The target is a DUF695 domain-containing protein from Spirosoma.

Target sequence: MNEPAYPLRSSPDRQTFAFLSVSPARIIAKQVLYDPIDEQVVNLALVDVMPDGRLADDVVSDNQDMPTVIATVVRTMFLFWDAYPEKLIYIQGRDTARTRFYRILISRELDRAQELFWIYGKRPDGQYERFVPDQLYTGFAFQLKSQSV

Starting nanobody, numbered sequentially along the chain: QVQLVESGGGLVQAGGSLRLSCAASGRTSSSWYYGWFRQAQGKEREFVATISGSGGSTYYTNSVKGRFTISRDDATNTVYLQMNSLKPEDTAIYYCAARGPVFNVPPRSAILFAYWGQGTQVTVSS

Backbone model:
Amino acid sequence: MNEPAYPLRSSPDRQTFAFLSVSPARIIAKQVLYDPIDEQVVNLALVDVMPDGRLADDVVSDNQDMPTVIATVVRTMFLFWDAYPEKLIYIQGRDTARTRFYRILISRELDRAQELFWIYGKRPDGQYERFVPDQLYTGFAFQLKSQSV
Amino acid sequence: QVQLVESGGGLVQAGGSLRLSCAASGRTSSSWYYGWFRQAQGKEREFVATISGSGGSTYYTNSVKGRFTISRDDATNTVYLQMNSLKPEDTAIYYCAARGPVFNVPPRSAILFAYWGQGTQVTVSS
Repeated sequence: MNEPAYPLRSSPDRQTFAFLSVSPARIIAKQVLYDPIDEQVVNLALVDVMPDGRLADDVVSDNQDMPTVIATVVRTMFLFWDAYPEKLIYIQGRDTARTRFYRILISRELDRAQELFWIYGKRPDGQYERFVPDQLYTGFAFQLKSQSV
Repeated sequence: QVQLVESGGGLVQAGGSLRLSCAASGRTSSSWYYGWFRQAQGKEREFVATISGSGGSTYYTNSVKGRFTISRDDATNTVYLQMNSLKPEDTAIYYCAARGPVFNVPPRSAILFAYWGQGTQVTVSS
């Protein structure tokens, strides 16, 4: 059972994506931002758009739609890679709670995600390894798998 | 754990040459990636060169192509940066970096390296 993604609005350069997270309790405007770290790596941030237009990236809001939000973020990753197939996508673990949250989410989707792209965990010593469930990571890197096309 | 120690920096006139060395100690292997980065005063650290373990494939930032050569000696765990035709804009602290072989592409981004040296100053005078 695949969770459908939310409808997306993309910037012309495919580095900003917007969607609405919808639950019975509320609607939260969200964006997925792809910010260059350098010529090889971009940072992926999932942010809430506040009513005043400010972007909040230090809280992962729970709107009881996490599978749909994850599917939406993964869709933005492929839309980004359609334009920039050579770039690696990085998610920075800013604190232990945020890093634990992404670890759990990735672990739940691992079987499906691994068919489509490589998932790497950044260990506390700075080394990267292929993602292993239940390991402590300070960040995550994603690489589009080479396809026969 | 891996420790990296750079040496060979110094003052040189424009048009001159320097050879930087990076001695790696601790647990590394011939499959590891090494790179050189530099940071000029008031600027962000930027990529200079990287060398892969297997096959010795090299990559350079455009501003140093044809002038700089990265190489490695796995018998001594040493990485070199030969810098020829030096220009004043090459003035910076040069850092050696290392990482194990997990990505399928040579790393050219600082965030992809795990270990860093303390840096060595290179100053190119007019």

None of these binders has been made or tested, and every structure and binding effect is a prediction.

## Round 1: L112M

The starting design is our first reference. Its Leu112, in the CDR3 loop, rests against target Val41 and Tyr128, and L112M replaces that branched side chain with a longer, unbranched one.

Predicted affinity decreases sharply, and the edit is dropped. Met112 still meets Tyr128 but trades Val41 for target Leu88. Leucine and methionine are both hydrophobic, so the site probably selects for shape as well.

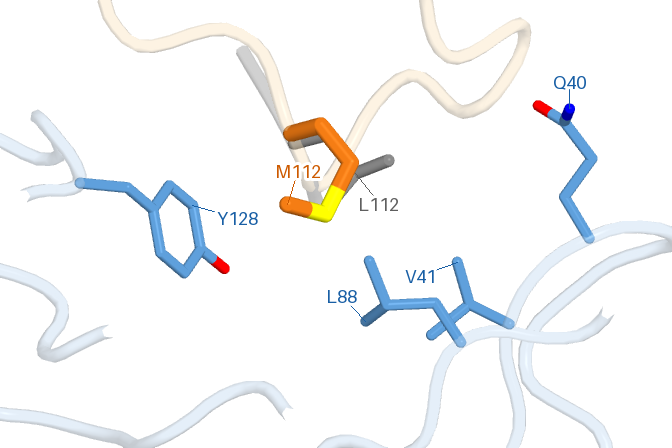
L112M beside target Val41, Leu88 and Tyr128, with the old side chain in gray, the new one in orange and target residues in blue. Dashes in these pictures mark polar contacts in a single prediction; only those that persist from model to model count as bonds in the text.

## Round 2: S109D

Binder Ser109, also in CDR3, forms a hydrogen bond to target Asp38 and a backbone hydrogen bond to target Gln40. S109D puts a carboxylate in place of its hydroxyl.

The edit is expected to hurt badly and is discarded. The variant cannot be placed reliably on the target, so its contacts are unknown. Repulsion is a likely cause, since a negative charge replaces a hydrogen bond donor beside Asp38.

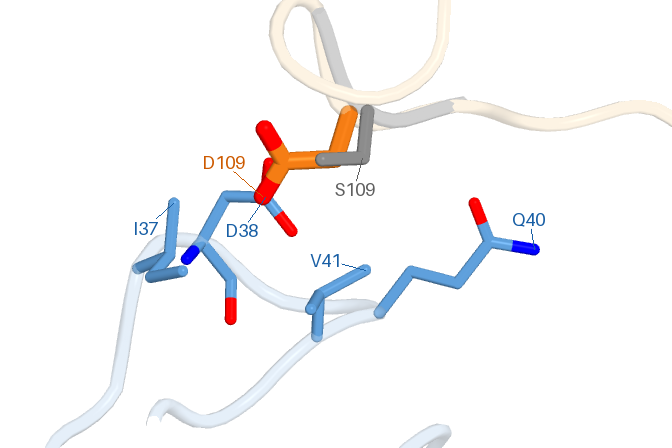
S109D overlaid on the reference pose, near target Asp38, Gln40 and Val41.

## Round 3: P106I

Pro106 in CDR3 makes a backbone hydrogen bond to target Gln40. P106I exchanges its rigid ring for a branched hydrophobic side chain.

Predicted affinity is essentially unchanged, so proline stays. Ile106 makes the same bond, which suggests that this main-chain contact does not depend on the ring.

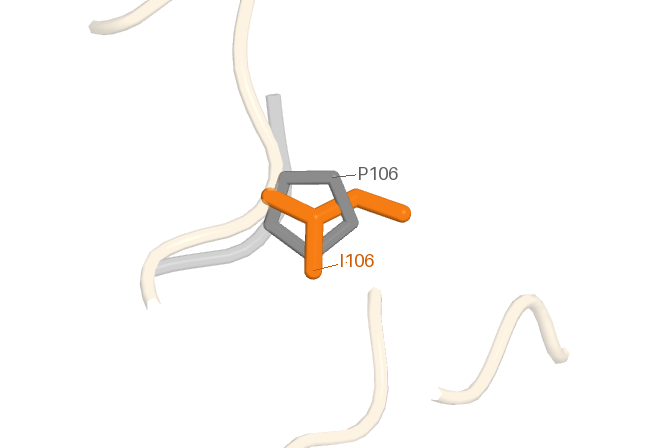
P106I, with no target residue close enough to be drawn.

## Round 4: S109T

S109T returns to the serine that bonds with target Asp38 and Gln40, keeping a hydroxyl and adding a methyl group.

This is predicted to destabilize the complex, and the reference stands. Thr109 hydrogen bonds to both partners and presses against target Asp38 and Val41, while binder Ile111 loses its own contact with Val41. The methyl may win its place by crowding a neighbor.

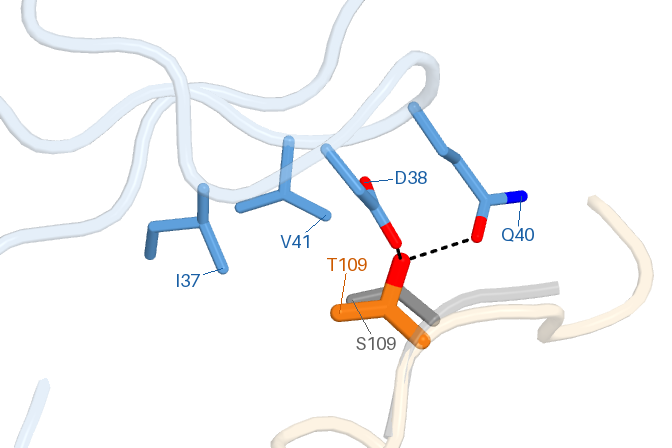
S109T among target Ile37, Asp38, Gln40 and Val41.

## Round 5: S109P

S109P takes the same serine, linked to target Asp38 and Gln40, and removes both its hydroxyl and its backbone NH.

A large decrease in predicted affinity rules the edit out. No dependable binding arrangement emerges. Proline has no hydrogen bond donor and restricts the backbone, and either property could upset this part of the loop.

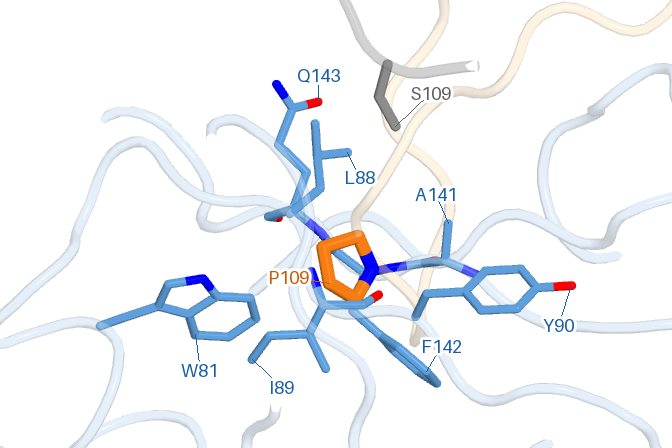
The S109P variant overlaid on the reference pose, with target residues including Leu88, Tyr90 and Gln143.

## Round 6: P106R

P106R puts a long, positively charged side chain on the binder position that has a backbone bond to target Gln40.

The edit is expected to hurt and is not kept. The bond to Gln40 survives, and binder Val105 even gains contact with target Leu88. These contacts do not explain why arginine fares worse than proline or isoleucine.

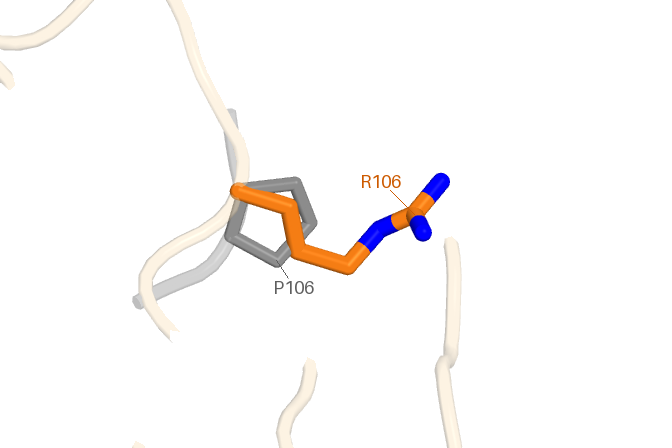
P106R, with no target residue within drawing range.

## Round 7: S109A

S109A removes only the hydroxyl from binder Ser109, the partner of target Asp38 and Gln40.

Predicted affinity decreases steeply, so serine remains. Ala109 keeps the backbone bond to Gln40 and lies against target Val41, but the bond to Asp38 is gone. This points to the hydroxyl as the important group, and fits the smaller penalty for threonine, which retains one.

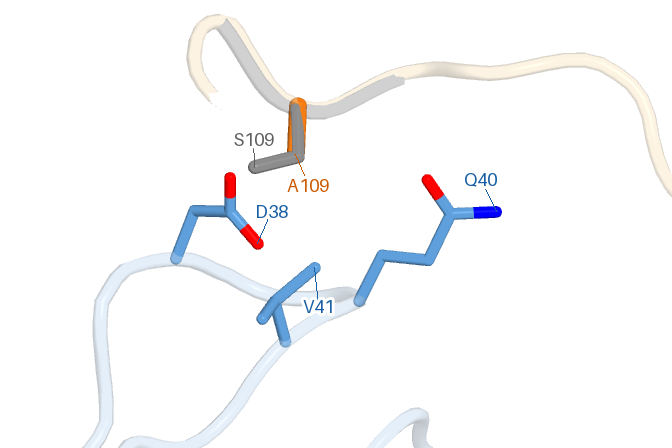
S109A next to target Asp38, Gln40 and Val41.

## Round 8: F103L

Phe103 in CDR3 sits on a largely hydrophobic patch formed by target Leu88, Tyr120, Tyr128 and Ala141. F103L replaces the aromatic ring with a smaller aliphatic group.

Predicted affinity increases greatly, and this variant becomes the reference. Leu103 touches only the two tyrosines. Elsewhere, binder Arg99 now lies against Tyr128, and binder Ile111 gains a backbone hydrogen bond to target Lys122. The smaller side chain may let the loop settle more comfortably onto the target's strands, so fewer contacts at one residue can accompany a better fit overall.

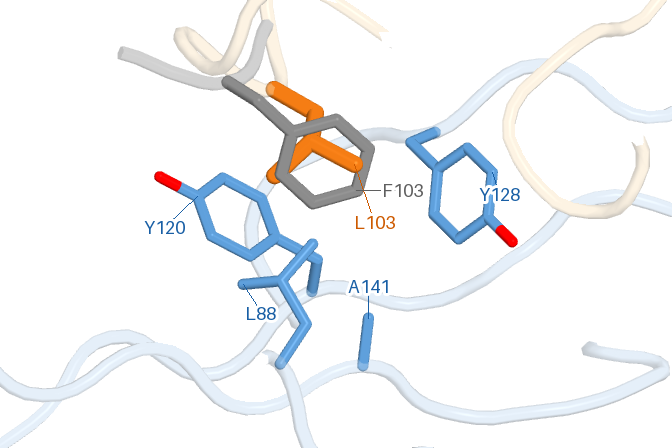
F103L with target Leu88, Tyr120, Tyr128 and Ala141.

## Round 9: G100Q

In the reference, which now carries F103L, CDR3 residue Gly100 has a backbone hydrogen bond to target Gln127. G100Q gives it a polar side chain.

The edit is predicted to destabilize the complex and is set aside. Gln100 keeps the bond and also leans on Gln127, while binder Asn104 gains hydrogen bonds to target Tyr120 and Gln143. However, the Arg99 and Ile111 contacts that came with F103L disappear. Glycine may permit a loop shape worth more than the added bonds.

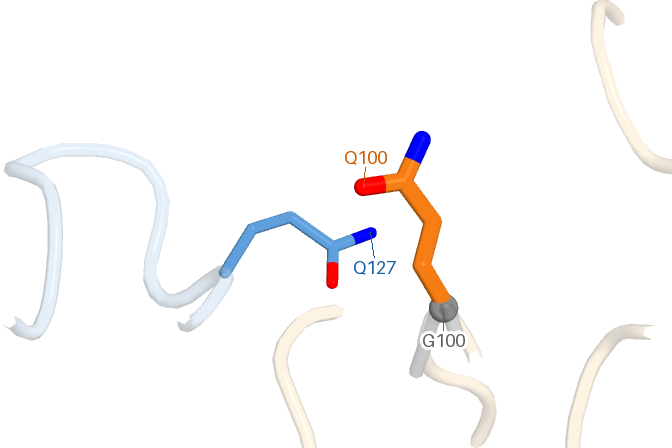
G100Q beside target Gln127.

## Round 10: S109D with Leu103 present

S109D is now applied to the F103L reference, where Ser109 still bonds to target Asp38 and Gln40.

Again predicted affinity decreases sharply, and the edit is rejected. The binder's placement is uncertain, as before. The gain at position 103 apparently cannot offset an acid beside Asp38.

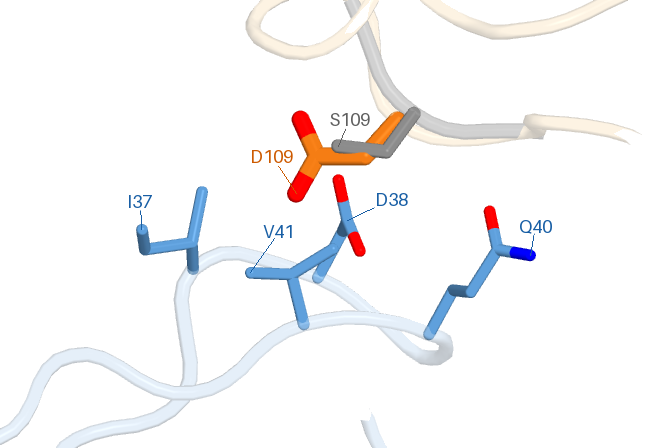
S109D overlaid on the pose of the F103L reference, near target Asp38, Gln40 and Val41.

## Round 11: W32H

Trp32, in the binder's CDR1, only grazes target Gln127. W32H substitutes a smaller, more polar ring.

This is expected to hurt considerably, so tryptophan stays. His32 also just brushes Gln127. Binder Tyr115 switches its hydrogen bond from target Asp125 to Gln127, and binder Arg99 comes away from target Tyr128. The effect may be indirect, through CDR3, although these shifts do not clearly account for its size.

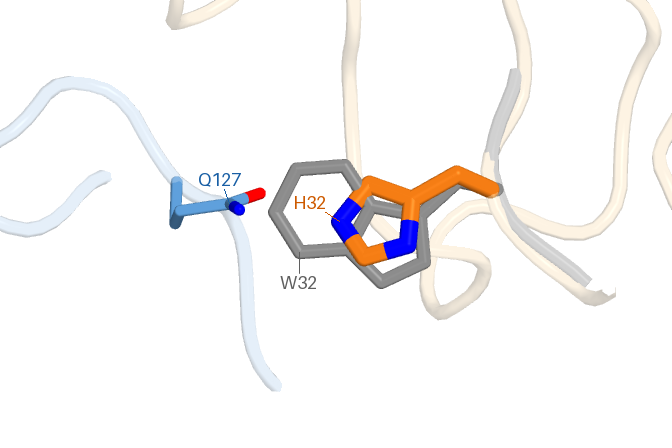
W32H near target Gln127.

## Round 12: R99V

Arg99, at the start of CDR3, rests against target Tyr128. R99V replaces this long, charged residue with a short, branched hydrophobic one.

The edit is predicted to stabilize the complex, and it joins F103L in the reference. Val99 makes only glancing contact with target Gln127 and Tyr128. Binder Asn104, however, now sits against target Trp118 and bonds to target Tyr120 through both backbone and side chain. Valine may support a loop shape that brings Asn104 into place.

Tyr115 loses its bond to target Asp125, and position 99 its close contact with Tyr128. Both losses also occur with W32H, so they are unlikely to explain that result alone.

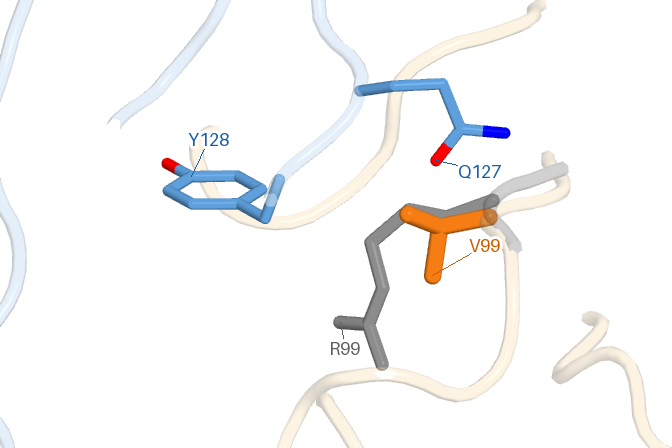
R99V with target Gln127 and Tyr128.

## Round 13: W32A

W32A cuts binder Trp32, which skims target Gln127, down to a methyl group.

There is no appreciable change in predicted affinity, and the reference is retained. Ala32 has no consistent target contact, so the large ring seems dispensable here. The earlier penalty may be specific to histidine, or may depend on Arg99, which this reference no longer has.

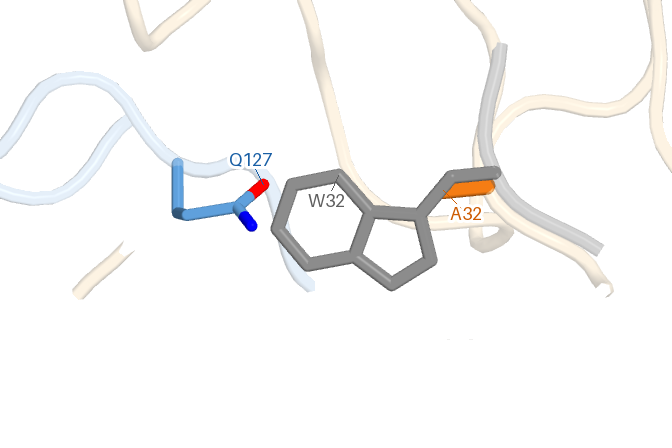
W32A near target Gln127.

## Round 14: L112E

Binder Leu112 now nestles among target Val41, Leu88 and Tyr128. L112E introduces a negative charge there.

The edit is predicted to destabilize the complex severely and is discarded. The modelled arrangement is too uncertain to read contacts from. Burying a carboxylate on this patch would probably strip away its water with little in return.

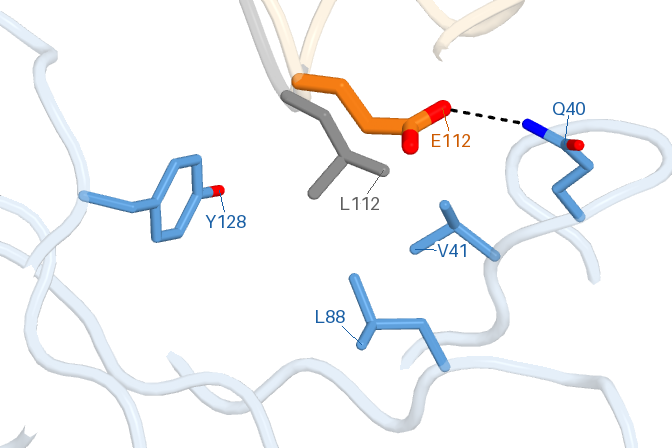
L112E with target Gln40, Val41, Leu88 and Tyr128.

## Round 15: F113N

Phe113 in CDR3 has only marginal contact with target Gly126. F113N swaps its ring for a small polar amide.

Predicted affinity decreases, and phenylalanine is kept. Asn113 has the same faint contact, so the interface offers no explanation. The ring may instead support the loop from within the nanobody.

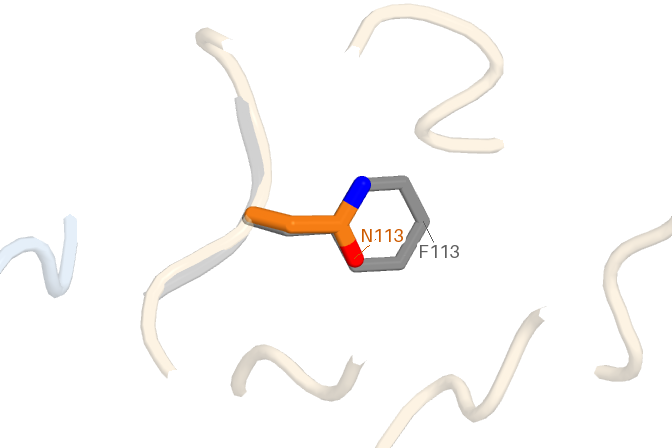
F113N, with no target residue near enough to be shown.

## Round 16: Y115F

Tyr115, at the end of CDR3, lies against target Gln127. Y115F removes its hydroxyl.

The edit is expected neither to help nor to hurt, and tyrosine stays. Phe115 meets Gln127 in the same way, suggesting that the ring supplies the useful contact.

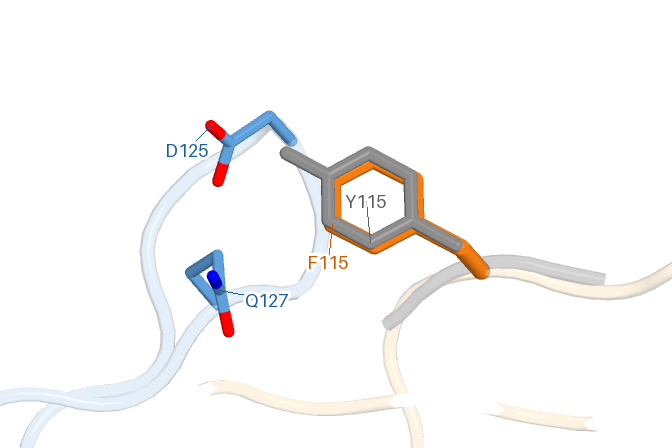
Y115F beside target Asp125 and Gln127.

## Round 17: S109R

In the reference, Ser109 bonds to target Asp38 and Gln40 and also touches target Val41. S109R brings in a long, positively charged side chain.

Predicted affinity decreases by a wide margin, and the edit is dropped. The variant has no trustworthy placement on the target. Arginine could in principle pair with Asp38, but it is probably too bulky for a site where even threonine carries a cost.

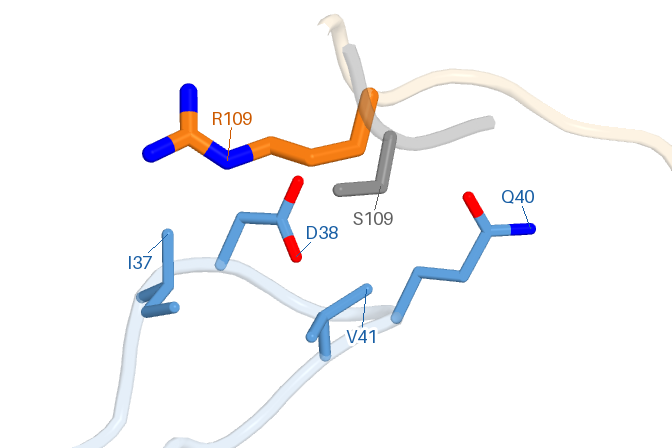
S109R overlaid on the reference pose, near target Asp38, Gln40 and Val41.

## The final design

The best design carries F103L and R99V. Its predicted affinity is much higher than that of the starting nanobody, and its interface is modelled with confidence.

Final sequence: QVQLVESGGGLVQAGGSLRLSCAASGRTSSSWYYGWFRQAQGKEREFVATISGSGGSTYYTNSVKGRFTISRDDATNTVYLQMNSLKPEDTAIYYCAAVGPVLNVPPRSAILFAYWGQGTQVTVSS

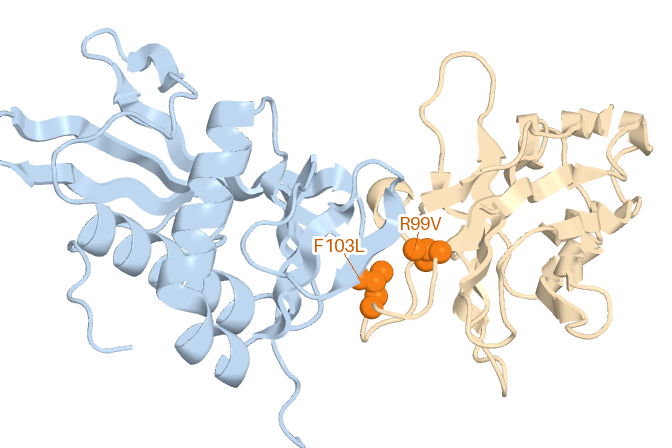
The final complex, with the target in pale blue, the binder in pale orange and the changed side chains, Val99 and Leu103, as orange spheres.

## What the target wants

The predictions favor a CDR3 loop that lays hydrophobic side chains across the target's strands. Binder Val102, Leu103, Val105, Ile111 and Leu112 together cover target Val41, Leu88, Tyr90, Tyr120 and Tyr128. Shape appears to matter here, with leucine preferred over phenylalanine at 103 and over methionine at 112. At the base of the loop, valine is preferred over arginine at 99 and glycine over glutamine at 100.

Among the polar contacts, the clearest preference is for a small hydroxyl side chain at binder position 109, facing target Asp38, where serine outperforms every replacement tried. Binder Asn104 bonds to target Tyr120 and Gln143, and backbone hydrogen bonds tie the loop to target Gln40, Lys122, Gln127 and Tyr128.

Isoleucine at 106, alanine at 32 and phenylalanine at 115 are tolerated without predicted gain. The predictions disfavor charge, bulk or loss of the hydroxyl at 109, and an acid at 112. They also disfavor arginine at 106, histidine at 32 and asparagine at 113, even though those side chains have little direct contact with the target.